Client: The target is a bacterial DUF86 domain-containing protein, with this sequence: MVDKSLILRRLTELDEYLKQMGEFSSVTREEYSRDWKVQRIVERTLQMMIETCADIANHIISDRGYRTPDNYGDTFLVLHENGALKNDLFEIMLKMARFRNIVVHQYDTVDEAIVIGILRNNLNNFTAYRDAILKILD

The starting design is a 68-residue minibinder: SEREAFRAREGRQLYQQYRDRPPEAISPQLAAVYDKEELEVMLRRMEADPEVSPEQVEALRRLIEAMQ

Modelled complex:
Amino acid sequence: MVDKSLILRRLTELDEYLKQMGEFSSVTREEYSRDWKVQRIVERTLQMMIETCADIANHIISDRGYRTPDNYGDTFLVLHENGALKNDLFEIMLKMARFRNIVVHQYDTVDEAIVIGILRNNLNNFTAYRDAILKILD
Amino acid sequence: SEREAFRAREGRQLYQQYRDRPPEAISPQLAAVYDKEELEVMLRRMEADPEVSPEQVEALRRLIEAMQ
């Protein structure tokens, strides 16, 4: 049985990160590239958002007895295989897992054009992920 | 197909983000995040744009070729 209250708490944490990221949704590439503090906040907060999504997926996977995933991207694939994520949303979450790997393992700065693209085009997708999770909890 | 439409949208977004940047901005991080089909859409858009330098087009072409 899935622990609904635990997952709802993690979804609340995701919503809090999304609210925080709203402050940066219109930041320009030039503003981002000039301000190491903004870079650090945005990169870390995006990392935490992606990890929260994966943690939620792992709870569902364990509770429902789905196959054990090998990595972050595979957690979203397991959800997709079991009907929780439609193909477009799965492809987006896989891309987010790849981005998280850059943030965690990269010694150099993350390319600001990639980050700005996520801020402008992918924040709504975290809301879509929340809605997909809420749907399968019902 | 829906996958083709998704990849075309992502490739157009990448083109818009990179079209006015120098060739050295084309980096391995693109290949780590985006798949080859998305980068190929980006490349076709850059090839069609006379404002994009030949050096930038070649940098992206080389990156895509390395993604075997």

Where does it sit on the target?

Consultant: On a mostly helical surface, where the target's hydrophobic I92, I102 and A113 lie among charged residues such as R29, E91, K95 and E112, next to a loop carrying T109, V110 and D111. The binder mainly uses its first two helices and adjoining loops. None of these binders has been made or tested, so structures and outcomes alike are computed.

Client: For the first step, how does binding shift, if at all, with V33W?

Consultant: It shifts sharply downward in the prediction. V33, on the binder's second helix, rests against the target's K95 and I102. With tryptophan there is no reliable bound arrangement, which suggests the ring is too bulky for this spot. The starting design remains the parent, meaning the best so far.

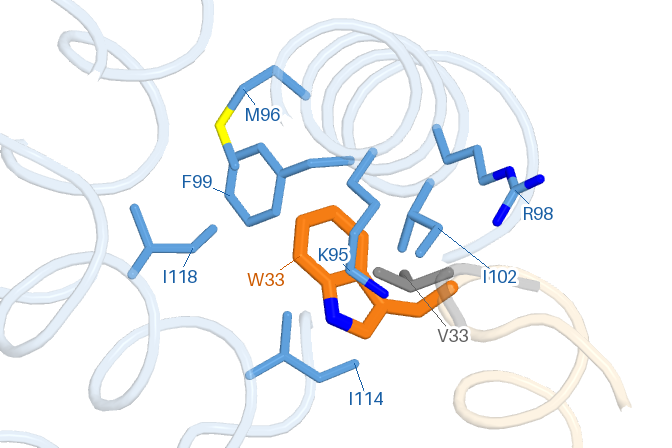
V33W near target K95, R98, F99 and I102, with the old side chain gray, the new one orange and target residues blue. Dashes in these pictures mark polar contacts in a single prediction; some don't hold up in repeat predictions, and the text doesn't count them.

Client: How should Y18H with Y34M rank against the parent?

Consultant: Far below it, as modelled. The binder's Y18 hydrogen-bonds to target D111 and touches A113, while its loop residue Y34 lies against target K95. The variant cannot be placed with confidence. Losing both large rings may remove needed packing, but neither mutation can be blamed alone.

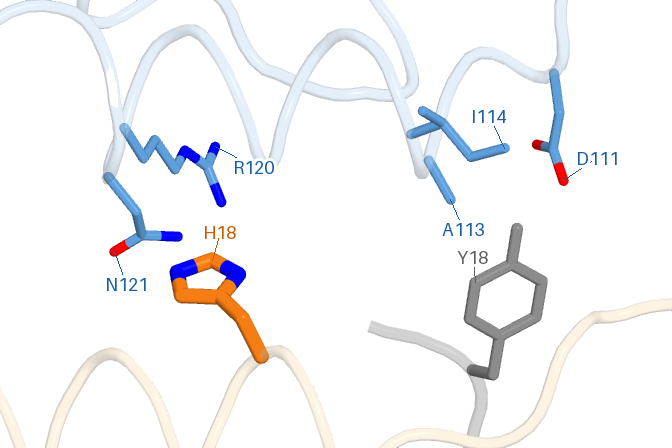
Y18H laid onto the parent's pose, near target D111, A113 and I114.

Client: If Y18I were built, would it beat the parent?

Consultant: Probably not; it is predicted to fall short. Isoleucine on the first helix loses the hydrogen bond to target D111 and only grazes R29 and A113. Binder D20 also loses its salt bridge to R29. A short, branched side chain may cover this surface less well than a ring.

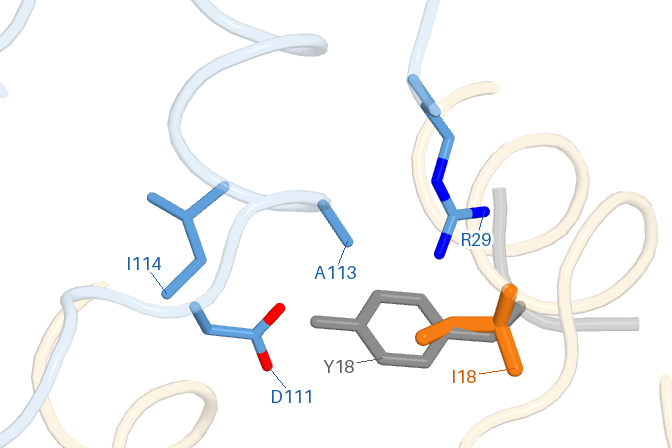
Y18I beside target R29, D111, A113 and I114.

Client: What does Q29L do to binding?

Consultant: Predicted binding drops steeply. Q29, on the binder's second helix, nestles against target I102, V110 and D111 and hydrogen-bonds to the backbone of T109 and D111. Leucine cannot make those bonds, which probably explains why no dependable complex emerges.

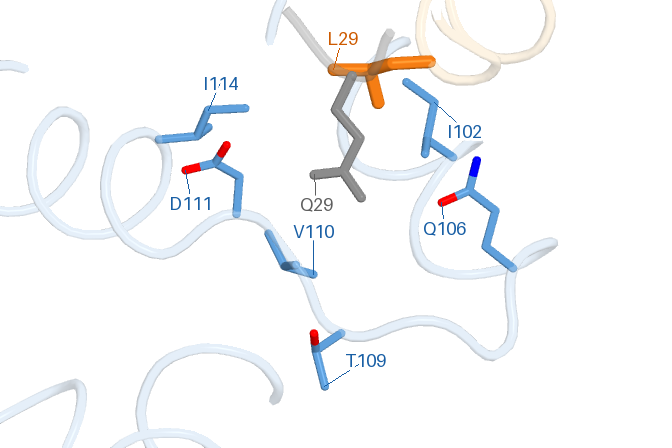
Q29L among target I102, T109, V110 and D111.

Client: Where does V33I rank against the parent?

Consultant: Far above it in predicted binding, so V33I is carried forward. Isoleucine keeps valine's contacts with target K95 and I102, reaches R98, F99 and I114, and makes a backbone hydrogen bond with R98. Binder D35 gains a salt bridge to R98, though A32 leaves target I102. The extra carbon seems to fill a hydrophobic recess that is too small for tryptophan.

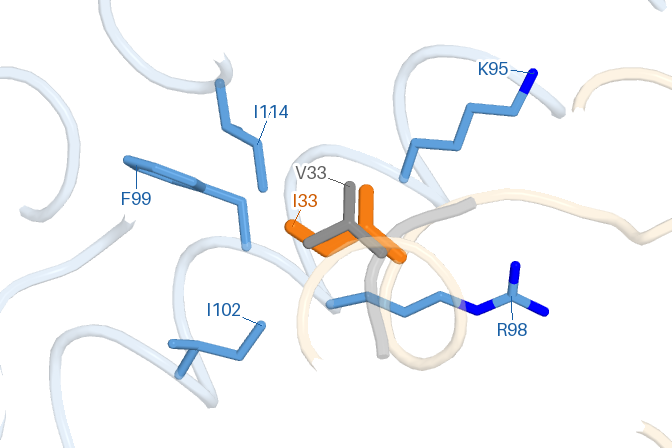
V33I with target K95, R98, F99, I102 and I114.

Client: Would E2L together with Q13V outdo this new parent?

Consultant: Probably not; it is expected to fall far short. Both are on the first helix. E2 only skims target D88, and leucine there finds no lasting partner. Valine keeps Q13's contact with target N121 and adds G117. The contacts don't explain the drop, though valine's low preference for helices may contribute.

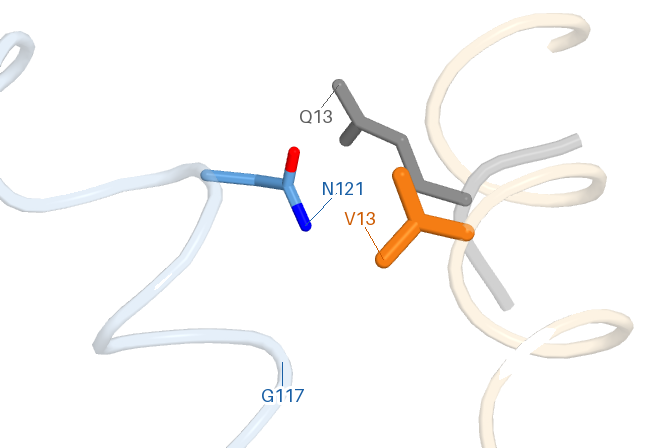
Q13V facing target G117 and N121.

Client: Does binding move with E10T?

Consultant: It hardly moves in the prediction, and the parent stays. E10, on the first helix, forms a salt bridge with target K95, whereas threonine makes no consistent contact. Binder D35 pairs with K95 instead, perhaps making up the difference.

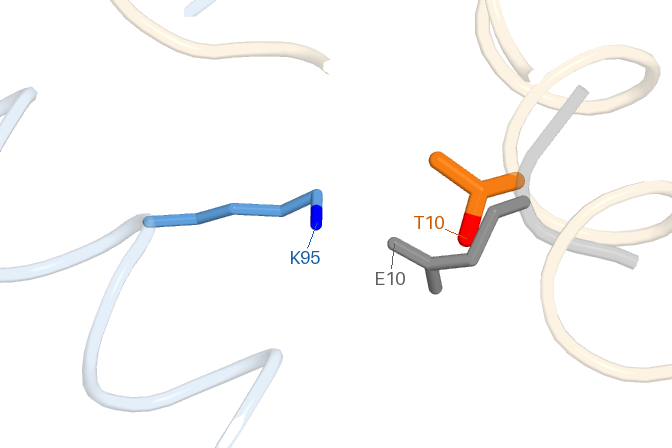
E10T near target K95.

Client: How does E10R plus R21K compare with the parent?

Consultant: It ranks far lower in computed binding. Arginine gives up the bridge to target K95 and has no steady partner. In the binder's loop, lysine keeps R21's bridge to target E112 but loses the one to D111, along with packing against R29 and A113. Since E10T is tolerated, either the new positive charge or these loop losses could be responsible.

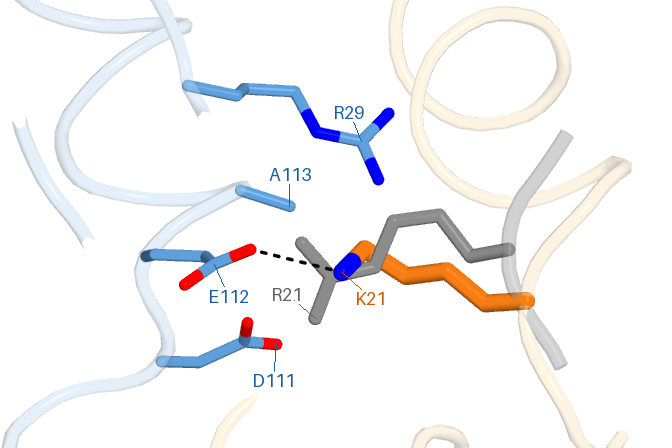
R21K beside target R29, D111, E112 and A113.

Client: Assuming Q13S were made, would it bind better than the parent?

Consultant: Probably not; the prediction is weaker binding. Serine trades glutamine's packing against target N121 for a hydrogen bond to it. An exposed hydrogen bond competes with water, so it may not repay the loss of the longer side chain.

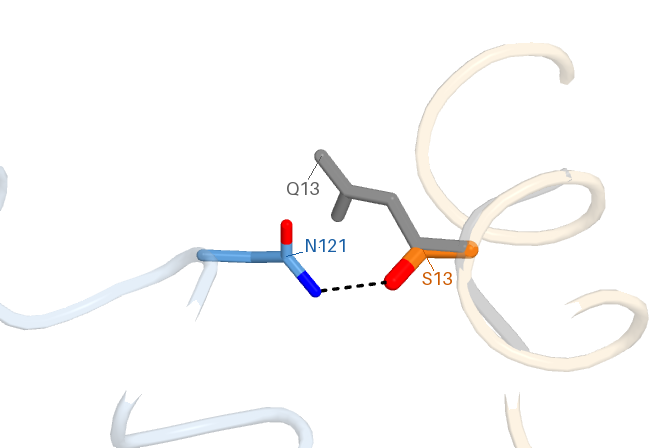
Q13S next to target N121.

Client: Which way, if any, does binding go with E10D and Y18W?

Consultant: Neither way appreciably, as modelled, so neither is kept. The shorter aspartate scarcely reaches target K95, and tryptophan loses Y18's hold on target D111 and A113. Elsewhere, binder E24 replaces D20 as the partner of target R29, and binder E2 meets target N87. Such gains may offset the losses.

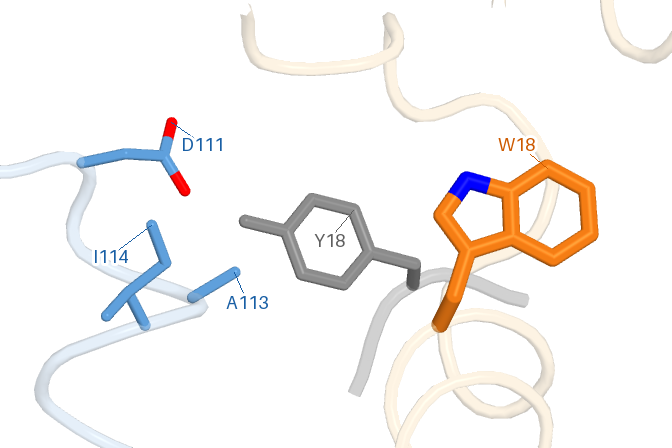
Y18W near target D111, A113 and I114.

Client: Where would you place I33V with V57I?

Consultant: Far below the parent, by prediction. Valine retreats to target K95 and I102, giving up R98, F99 and I114, and binder D35 loses its bridge to R98. Position 57, on the fourth helix, makes no stable target contact with either residue. Given the earlier V33I step, the reversal is the likely cause.

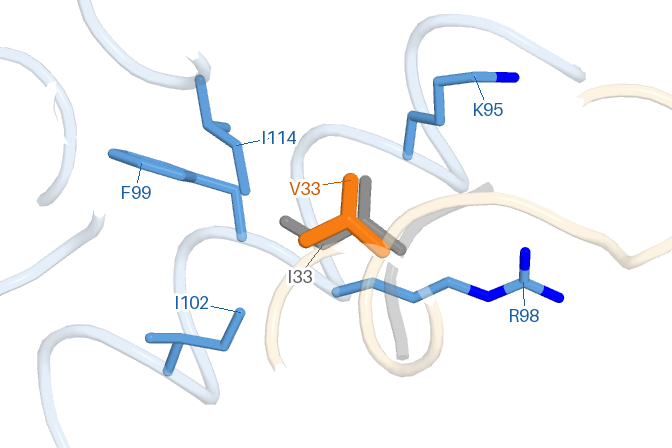
I33V among target K95, R98, F99, I102 and I114.

Client: Would Q17A come out ahead of the parent?

Consultant: Probably not; it is expected to bind less well. Q17 extends from the first helix to lie against target I116 and G117, while alanine merely brushes R29 and A113. Alanine suits a helix but appears too short to span this gap.

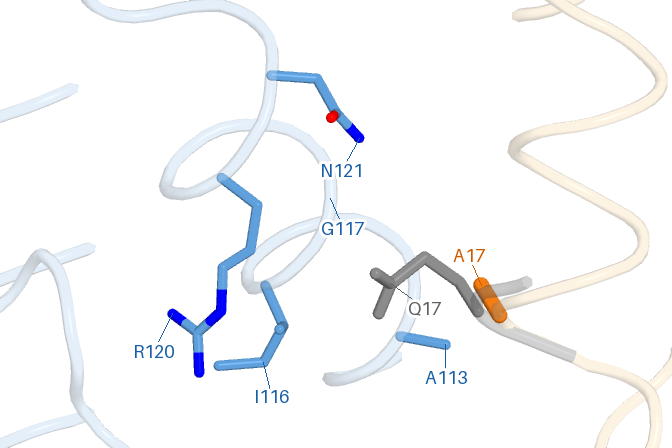
Q17A facing target A113, I116 and G117.

Client: How does binding respond to Q13E?

Consultant: Predicted binding goes down. Glutamate still meets target N121 and adds G117 and R120, while binder F6 loses touch with target E91. The broader contact at position 13 doesn't explain the decline, but with the shape nearly unchanged, a neutral amide seems preferable to a charge.

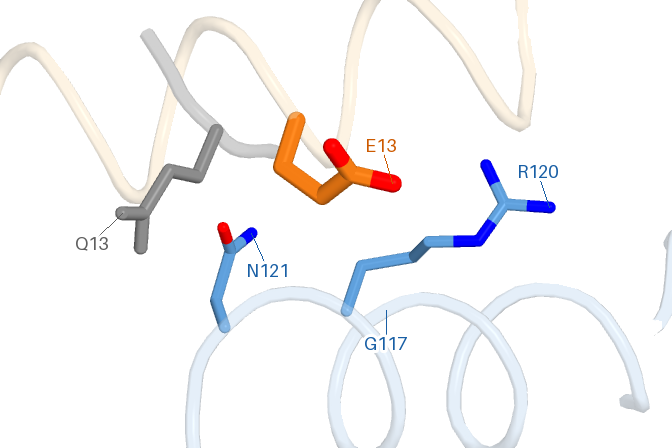
Q13E with target G117, R120 and N121.

Client: How should F6Y be ranked?

Consultant: Below the parent in modelled binding. F6, on the first helix, lies across target D88, E91 and I92. Tyrosine keeps E91 and I92 and hydrogen-bonds to K95, but leaves D88. Its hydroxyl may displace the ring, or cost more to strip of water than the bond returns.

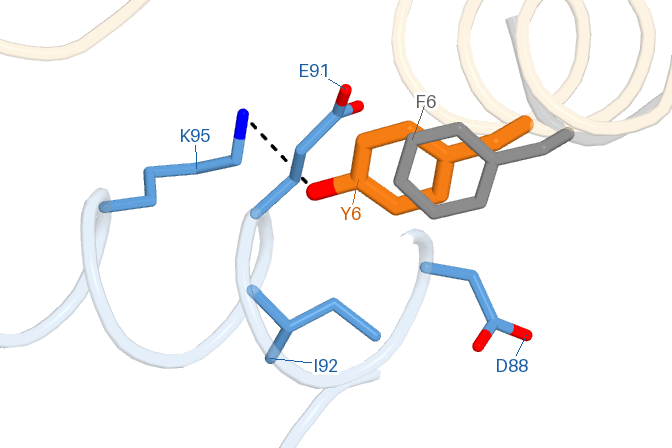
F6Y beside target D88, E91, I92 and K95.

Client: If R3K and F6M were combined, would they beat the parent?

Consultant: Probably not; the pair is predicted to trail it. Binder R3 forms salt bridges with target D88 and E91, and lysine retains only E91. Methionine touches the same residues as F6, but is flexible where the ring is flat and rigid. Either change could account for the loss.

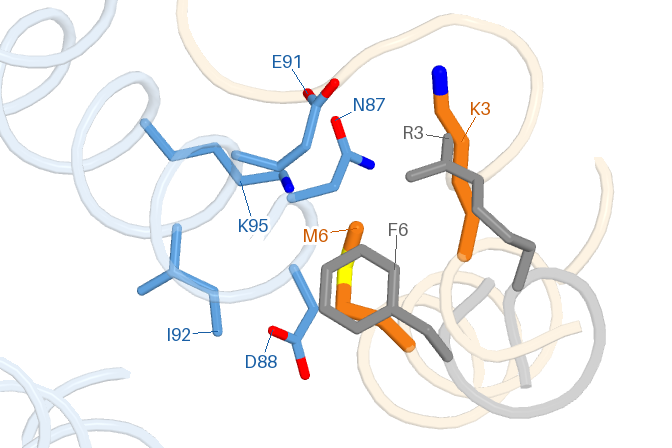
F6M and R3K near target D88, E91, I92 and K95.

Client: Is there any shift with I33L?

Consultant: Yes, a large predicted fall. Leucine keeps the contacts with target R98, F99, I102 and I114, including the backbone hydrogen bond, but loses K95. That is a small change for such a drop. Since leucine and isoleucine are the same size, the recess probably discriminates by where the side chain branches.

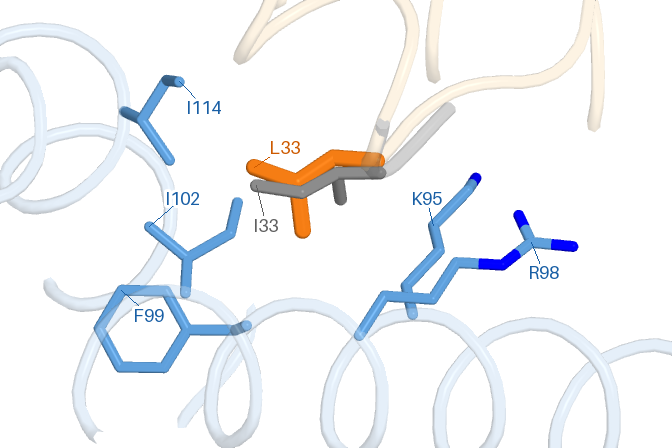
I33L with target K95, R98, F99, I102 and I114.

Client: Where does E10Q stand relative to the parent?

Consultant: Above it in the prediction, so E10Q joins V33I in the parent. Glutamine replaces the salt bridge to target K95 with glancing contact with I92 and K95. Binder Q29 settles against target D111 and binder L30 against I114, but both contacts also appear in weaker variants, so they explain little. Shedding a charge while keeping a long, helix-friendly side chain may help, which would fit threonine's lack of benefit.

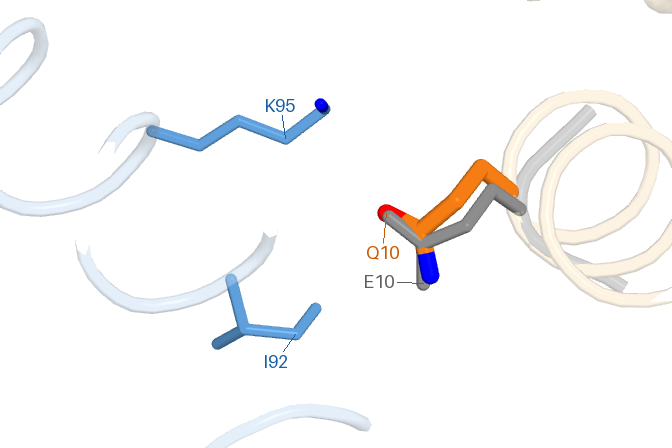
E10Q near target I92 and K95.

Client: Would Q17N improve on that parent?

Consultant: Probably not; they are predicted to be about even, so Q17 stays. Asparagine exchanges packing against target I116 and G117 for a hydrogen bond to the backbone of A113. Unlike alanine, it has an amide, which may compensate for its shorter reach.

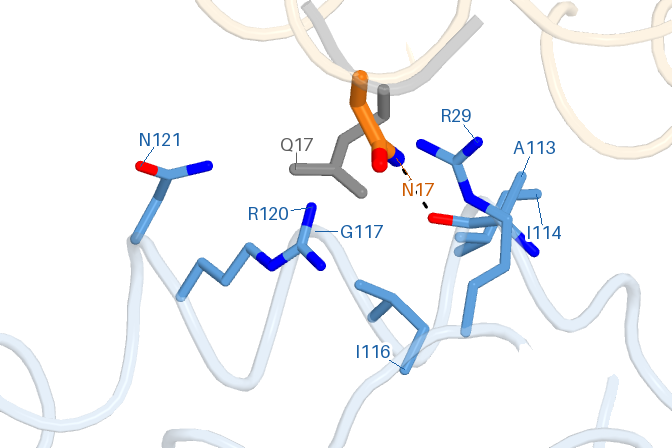
Q17N beside target A113, I116 and G117.

Client: How does binding shift with Y18F and R21W together?

Consultant: Upward, as computed, and both are kept. Phenylalanine stays against target A113 without the hydrogen bond to D111. Tryptophan gives up R21's bridge to target E112, but still covers R29, E112 and A113 and now reaches I116. It also removes a positive charge beside R29, although binder D20 loses its bridge there. Wider packing and less repulsion plausibly help, but this step cannot divide the credit between the mutations.

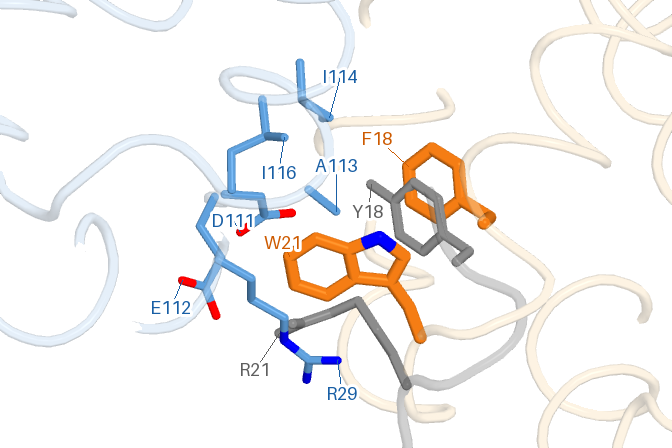
R21W and Y18F with target R29, D111, E112, A113 and I116.

Client: Which design is best overall?

Consultant: The one carrying E10Q, Y18F, R21W and V33I. It has a confidently modelled interface and is predicted to bind far better than the start. Its sequence is: SEREAFRARQGRQLYQQFRDWPPEAISPQLAAIYDKEELEVMLRRMEADPEVSPEQVEALRRLIEAMQ

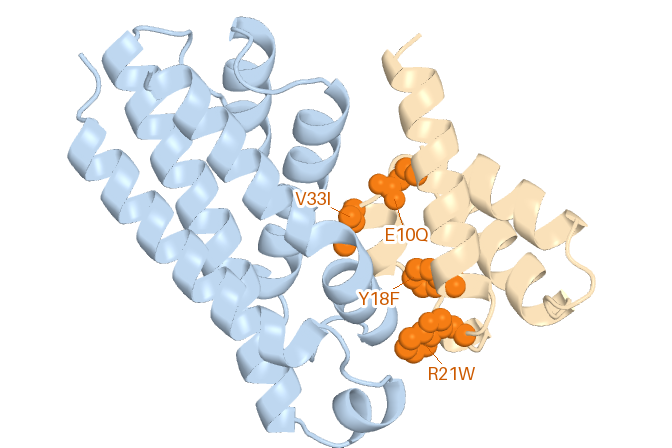
The whole final complex, with the target pale blue, the binder pale orange and side chains that differ from the start as orange spheres.

Client: So what does this target want from a binder?

Consultant: Above all, the predictions favor isoleucine at binder position 33, fitted among target K95, R98, F99, I102 and I114. Valine, leucine and tryptophan all fare far worse. They also favor glutamine over leucine at 29, where the amide bonds to the backbone of the target's loop.

Along the first helix, they favor phenylalanine at 6 against target I92, glutamine at 13 against N121, and an amide at 17 near A113 and G117. At 10, neutral glutamine is preferred to a salt bridge with K95. Phenylalanine at 18 and tryptophan at 21 are favored as a pair, covering the target around A113 and I116. Binder R3 and Y34 look worth keeping, though that rests on double mutations.

The predictions argue against trimming 13 to serine or 17 to alanine, putting an acid at 13, or placing isoleucine at 18. They also caution against trusting a new hydrogen bond by itself, since Q13S and F6Y each gain one and still lower predicted binding.